User: The target is Archaeoglobus fulgidus tRNA(Phe) 7-((3-amino-3-carboxypropyl)-4-demethylwyosine(37)-N(4))-methyltransferase: MMWEQFKKEKLRGYLEAKNQRKVDFDIVELLDLINSFDDFVTLSSCSGRIAVVDLEKPGDKASSLFLGKWHEGVEVSEVAEAALRSRKVAWLIQYPPIIHVACRNIGAAKLLMNAANTAGFRRSGVISLSNYVVEIASLERIELPVAEKGLMLVDDAYLSYVVRWANEKLLKGKEKLGRLQEALESLQRENAYCSD

The starting binder is a nanobody: QLQLVESGGGLVQAGGSMRLSCAASGTSSLKVIGWHRQAPGKQRELVAKIVGGDSIYDDSVKGRFTISRDNTKNTVYLQMNSLKVEDTAVYYCAAVFPSMFSKTYWGQGTQVTVSS

With each chain numbered sequentially, not by an antibody scheme, where do they meet?

Advisor: The target site includes helical residues Val76, Ser77, Ala80, Glu81, Leu84, Arg85, Asp156 and Leu159, and loop residues Arg87, Gly150, Leu151, Met152, Val154 and Asp155. All structures and binding effects here are computed rather than measured, and may be mistaken.

User: Call the best design so far the parent. Its Phe101, in CDR3, rests against target Ser77, Ala80 and Leu84, with a backbone hydrogen bond to Asp156. Would Phe101Pro be a gain or a loss for binding?

Advisor: Neither one, as predicted, so the parent stays. Proline loses that bond and lies against target Ala80, Met152 and Asp156. Other contacts rearrange, with binder Val96 now reaching target Leu84, so gains may offset losses.

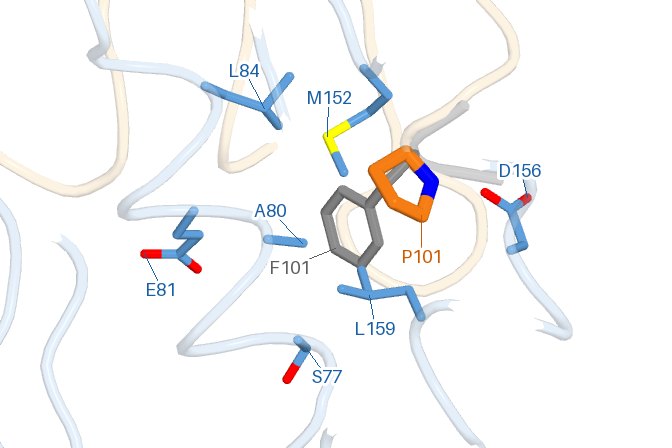
Phe101Pro, with the old side chain gray, the new one orange, and target residues including Ala80, Met152 and Asp156 blue. In every panel, a dashed line is a polar contact in that particular model; the description keeps to bonds found in a majority of the models.

User: Asp54, in CDR2, forms a salt bridge with target Arg85. Suppose Asp54Gln were introduced. What would happen to binding?

Advisor: It is predicted to weaken. Glutamine still touches and hydrogen-bonds to Arg85, but a neutral amide probably cannot replace the attraction between opposite charges.

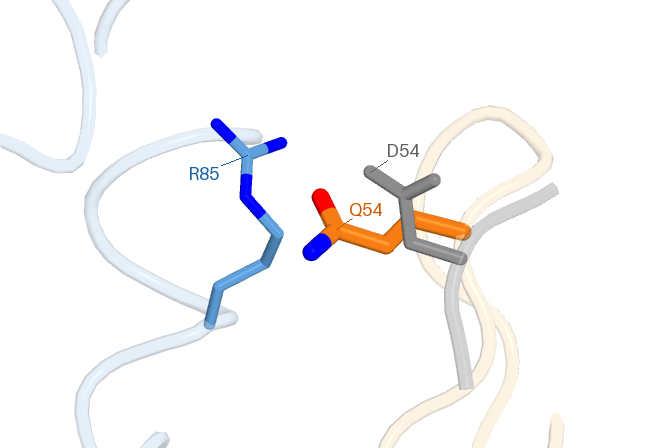
Asp54Gln beside target Arg85.

User: Ile56, in CDR2, lies against target Arg85 and Arg87. How does binding shift, if at all, with Ile56Thr?

Advisor: It shifts downward in the prediction. Threonine keeps only Arg87, and target Arg85 also loses its bonds to binder Val51 and Asp54. The smaller side chain may leave Arg85 less supported while offering nothing in return.

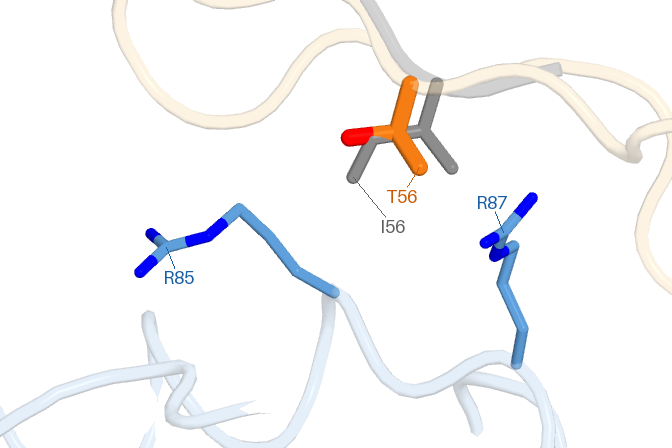
Ile56Thr with target Arg85 and Arg87.

User: Tyr57, in CDR2, only grazes target Arg87. Does the Tyr57Ser mutant bind less well than the parent?

Advisor: No, it is expected to bind about as well. Serine's backbone hydrogen-bonds to Arg87, while binder Val51 leaves target Glu81. The ring seems to contribute little.

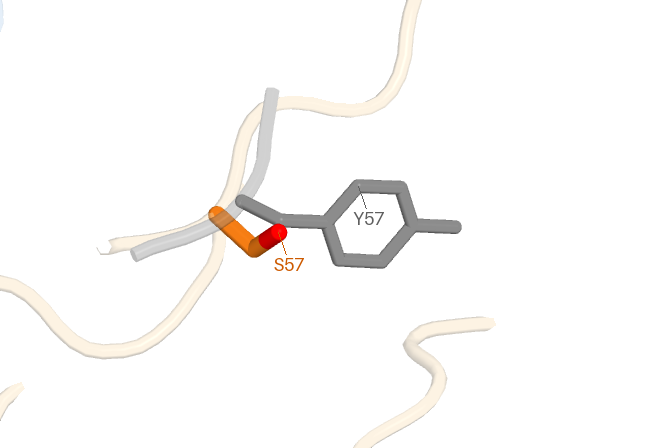
Tyr57Ser, with no target residue close enough to draw.

User: Lys31, in CDR1, makes a salt bridge with target Glu81. Would Lys31Arg be a gain or a loss?

Advisor: A slight predicted gain, and this mutant becomes the parent. Arginine keeps the bridge and also lies against Glu81, so the extra contact may account for the difference.

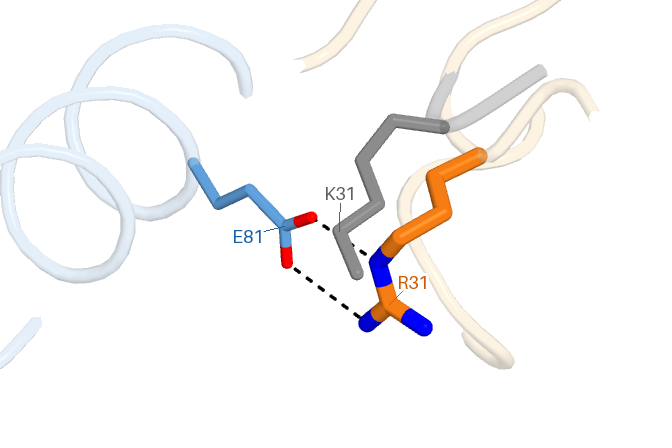
Lys31Arg beside target Glu81.

User: Met100, in CDR3, hardly meets target Asp156. Suppose Met100Arg were introduced. What would happen?

Advisor: Probably little change in modelled binding. Arginine also stays at the fringe of Asp156, apparently too peripheral for the opposite charges to form a salt bridge.

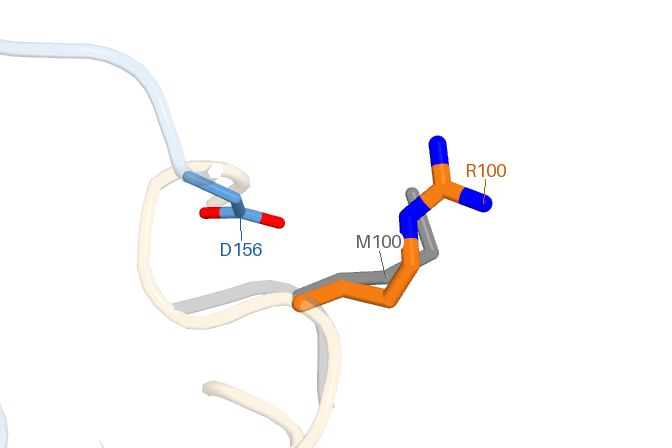
Met100Arg near target Asp156.

User: The parent's Arg31 leans on target Glu81 and pairs with its charge. Can you tell me how binding shifts with Arg31Leu?

Advisor: Predicted binding shifts upward, and Leu31 is carried forward. Leucine gives up the salt bridge but contacts both Glu81 and Leu84 on the target, while binder Ser102 gains a hydrogen bond to the target's Asp156 backbone. Covering nonpolar surface is plausibly worth more here than a charge pair that competes with water.

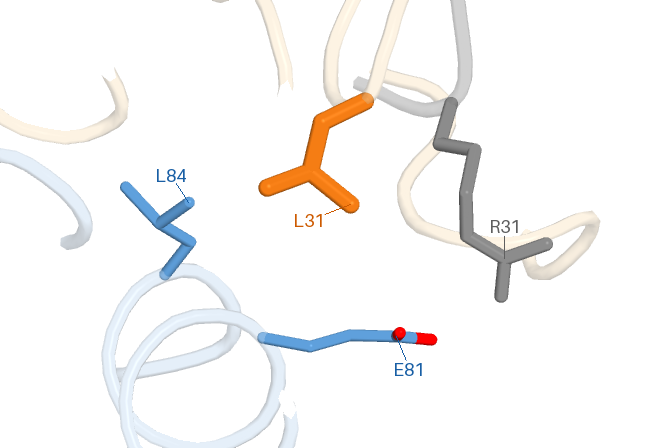
Arg31Leu with target Glu81 and Leu84.

User: Val32, in CDR1, sits against target Leu84, and binder Met100 skims target Asp156. Does Val32Phe/Met100Asn bind less well than the parent?

Advisor: Yes, less well, by prediction. Phe32 only brushes target Leu84 and Gly150, Asn100 stays marginal, and hydrogen bonds are lost at target Gly150 and Asp156. The ring may be too bulky, though neither mutation can be blamed alone.

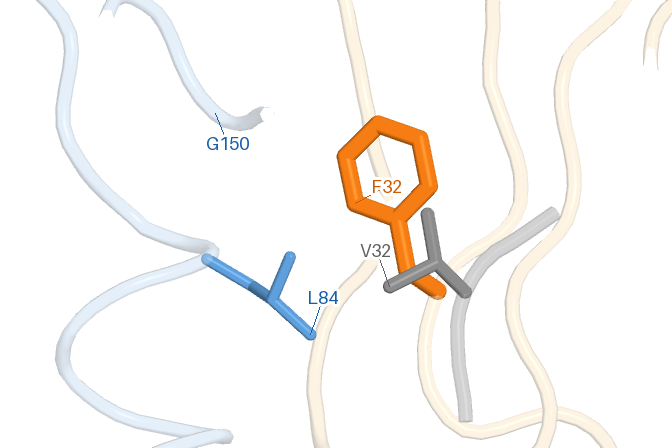
Val32Phe with target Leu84 and Gly150.

User: In this parent, Phe101 contacts target Val76, Ala80, Met152, Asp156 and Leu159, and its backbone bonds to Asp156. Would Phe101Ile be a gain or a loss?

Advisor: A large predicted loss. Isoleucine keeps the bond but rests only on target Ser77 and Ala80, and binder Leu31 loses both its contacts. A side chain branched next to the backbone may seat the loop differently, disturbing the interface beyond it.

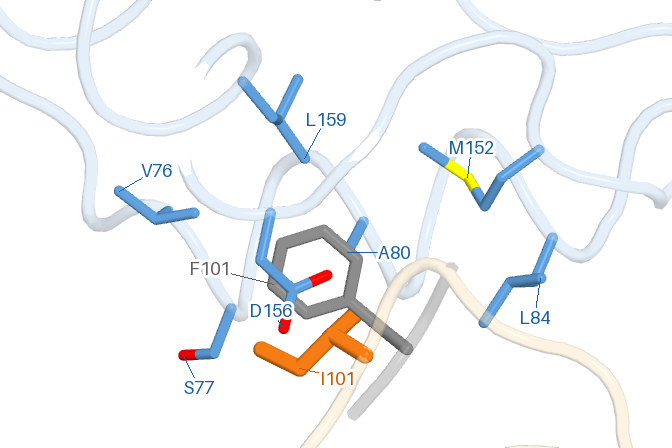
Phe101Ile among target Val76, Ser77, Ala80, Met152 and Asp156.

User: Asp58, in CDR2, just reaches target Arg87. Suppose it became Asp58Gln. What would binding do?

Advisor: It would be expected to weaken. Glutamine makes no lasting target contact. Losing a negative charge near Arg87 might matter in this parent, but such marginal contacts do not really explain the result.

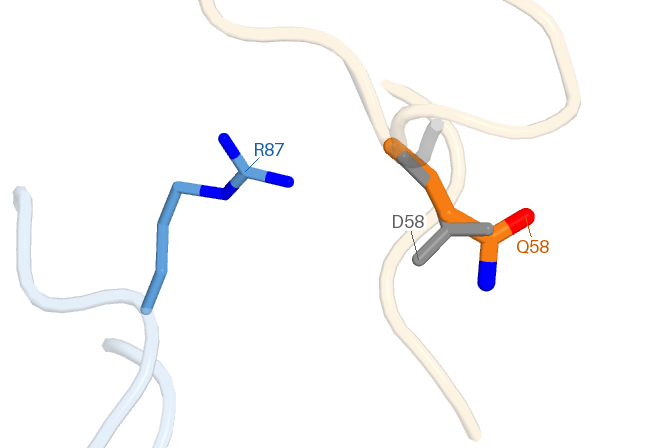
Asp58Gln near target Arg87.

User: In CDR2, Lys49 hydrogen-bonds to the backbone of target Leu84 and Gly150, and Ile56 rests on target Arg85. How does binding shift with Lys49Trp/Ile56Trp?

Advisor: It shifts sharply downward in the prediction. No reliable bound arrangement emerges, so there are no new contacts to describe. Crowding by two large rings and loss of lysine's bonds are both plausible causes.

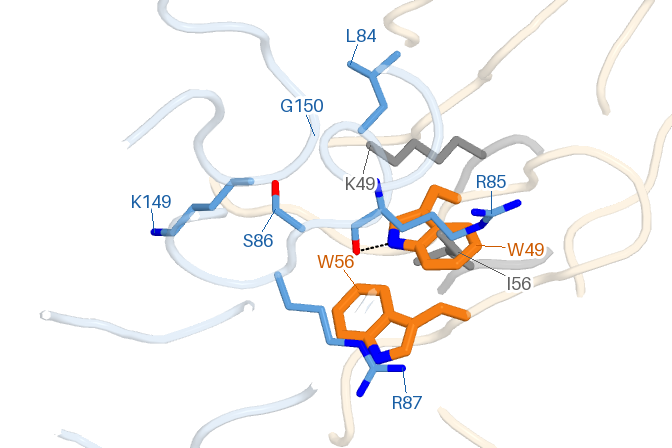
Lys49Trp/Ile56Trp with target Leu84, Arg85, Arg87 and Gly150.

User: Binder Val32 touches target Leu84, while binder Phe101 spans target Val76, Ala80, Met152, Asp156 and Leu159. Does Val32Ala/Phe101Pro bind less well than the parent?

Advisor: No, it is predicted to bind better, and both mutations join the parent. Ala32 scarcely reaches Leu84, and Pro101 sits on Ala80 and Asp156. Binder Val51 and Val96 now meet target Leu84, and binder Ser102 meets target Met152. Smaller residues may let their neighbors settle closer. Phe101Pro alone makes little difference in the starting design, but that background differs, so the credit stays with the pair.

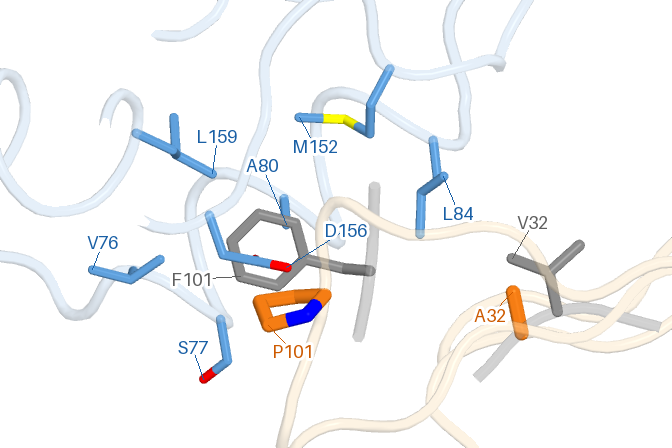
Val32Ala/Phe101Pro with target Ala80, Leu84, Met152 and Asp156.

User: Binder Met100 still only skirts target Asp156. Would Met100Asp be a gain or a loss?

Advisor: Neither, as computed. Aspartate puts a like charge near Asp156, while binder Leu31 gains contact with target Ala80 and binder Ser102 bonds to the target's Val154 backbone. Any repulsion seems weak or compensated.

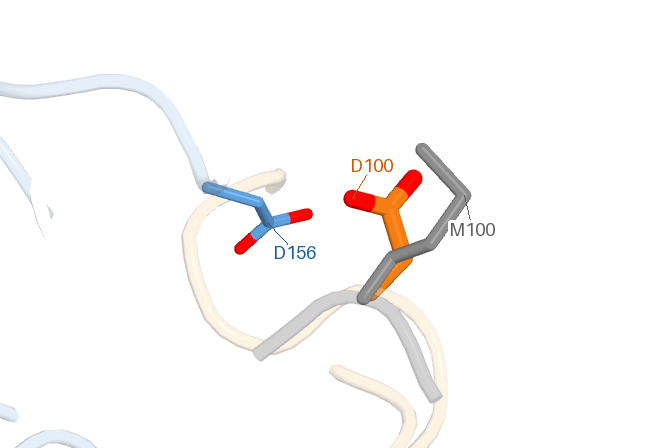
Met100Asp near target Asp156.

User: In CDR3, Pro98 has no consistent target contact, and Pro101 touches target Ala80 and Asp156. Suppose Pro98Arg/Pro101Leu were introduced. What would happen?

Advisor: Little change in predicted binding. Arg98 merely grazes target Ser77 and Glu81. Leu101 lies against target Val76, Ser77 and Ala80, with a backbone bond to Asp156, while binder Ser102 leaves target Met152. This looks like an even trade, suggesting that neither proline is essential.

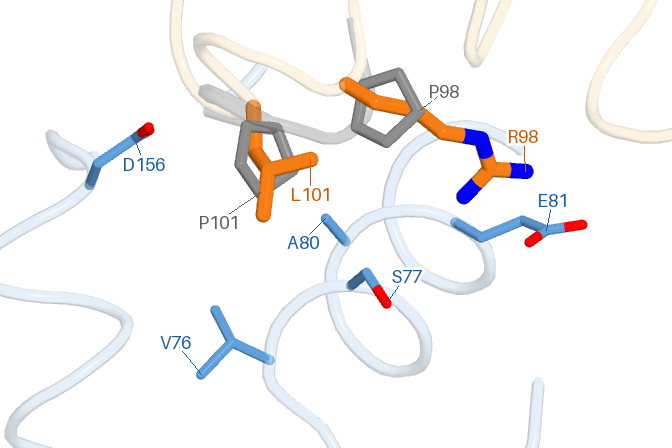
Pro98Arg/Pro101Leu with target Val76, Ser77, Ala80, Glu81 and Asp156.

User: Binder Leu31 contacts target Glu81 and Leu84. How does binding shift, if at all, with Leu31Tyr?

Advisor: Modelled binding shifts downward. Tyrosine keeps Leu84 but loses Glu81, so its long, flat side chain probably fits this part of the helix less well.

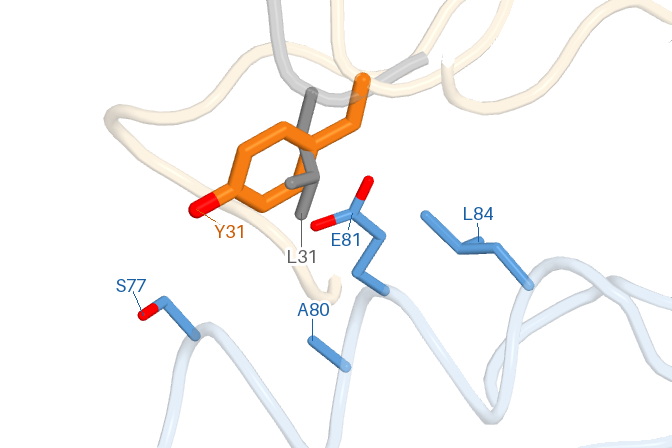
Leu31Tyr with target Ser77, Ala80, Glu81 and Leu84.

User: Val51, in CDR2, nestles against target Leu84 and Arg85, with a backbone hydrogen bond to Arg85. Does Val51Trp bind less well than the parent?

Advisor: Yes, far less well by prediction, and the binder cannot be placed on the target with confidence. A position whose backbone comes this close probably has no room for tryptophan.

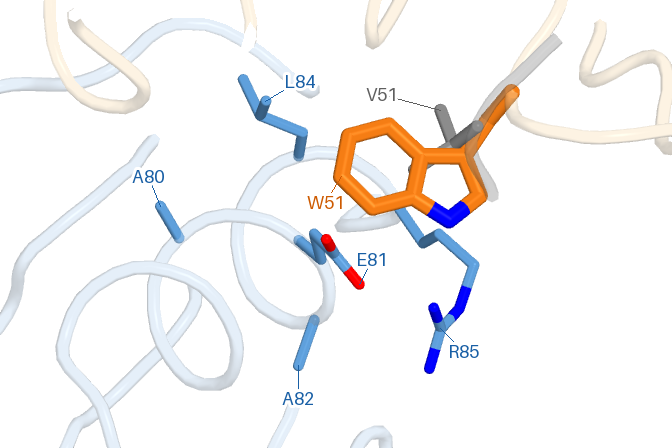
Val51Trp with target Glu81, Leu84 and Arg85.

User: Binder Ile56 lies along target Arg85. Would Ile56Asp be a gain or a loss?

Advisor: Neither one is predicted. Aspartate exchanges that contact for a salt bridge with target Arg87, and binder Lys49 loses its bond to target Gly150. The charge pair may supply the compensation that threonine lacks.

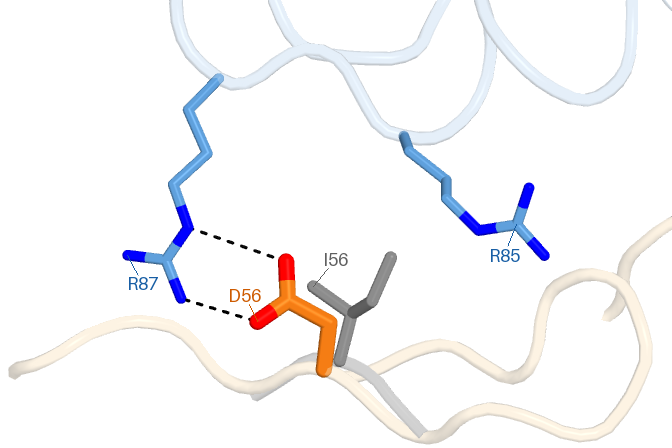
Ile56Asp with target Arg85 and Arg87.

User: In this parent, Asp58 makes no stable target contact. Suppose Asp58Phe were introduced. What would happen to binding?

Advisor: Hardly any change is expected. The ring only brushes target Arg87. Negative charge therefore seems unnecessary here, and the contacts do not explain why glutamine fares worse in an earlier parent.

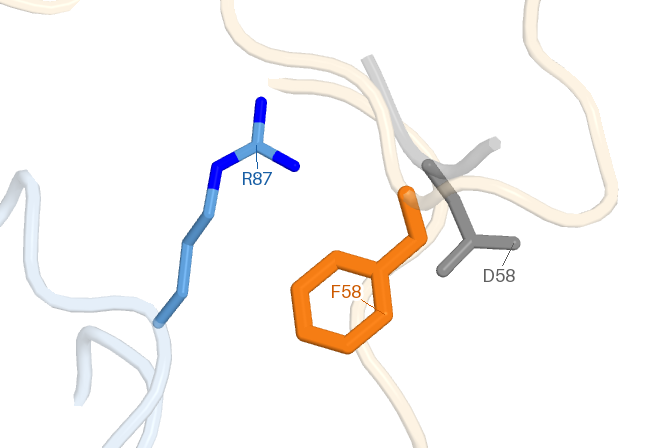
Asp58Phe near target Arg87.

User: Which design ranks best overall?

Advisor: The Lys31Leu/Val32Ala/Phe101Pro mutant. Its predicted binding is far better than that of the starting design, though confidence in the modelled interface is only moderate.

Its sequence is: QLQLVESGGGLVQAGGSMRLSCAASGTSSLLAIGWHRQAPGKQRELVAKIVGGDSIYDDSVKGRFTISRDNTKNTVYLQMNSLKVEDTAVYYCAAVFPSMPSKTYWGQGTQVTVSS

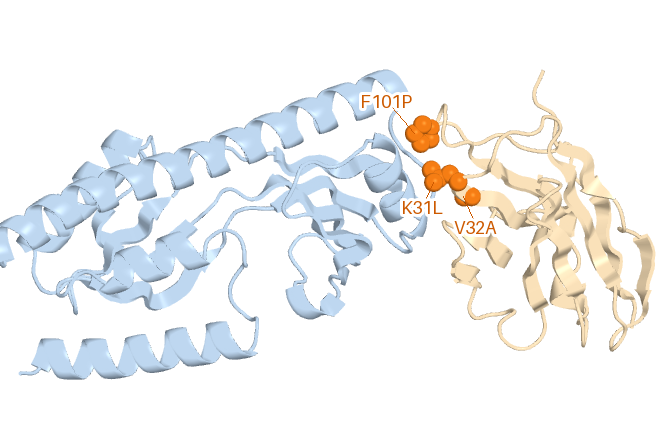
The whole final complex, with the target pale blue, the binder pale orange, and side chains that differ from the start as orange spheres.

User: What does this target want from a binder?

Advisor: The predictions favor compact nonpolar side chains around target Leu84, supplied by binder Leu31, Val51 and Val96. At position 31, leucine outranks lysine, arginine and tyrosine. Small Ala32 is favored together with Pro101, and the binder's framework residues His36 and Trp106 cover target Leu151.

Polar contacts complete the modelled interface. Binder Lys49 donates hydrogen bonds to the target backbone at Leu84 and Gly150, and binder Ser102 bonds to target Asp156. Binder position 54 favors an acid facing target Arg85, while position 56 accepts either isoleucine against that arginine or aspartate paired with target Arg87. Binder positions 57 and 100 tolerate the single mutations examined, without benefit.

The predictions argue most strongly against tryptophan at binder position 51, tryptophans at 49 and 56 together, and isoleucine at 101. They also disfavor tyrosine at 31, glutamine at 54 or 58, threonine at 56, and the Val32Phe/Met100Asn pair.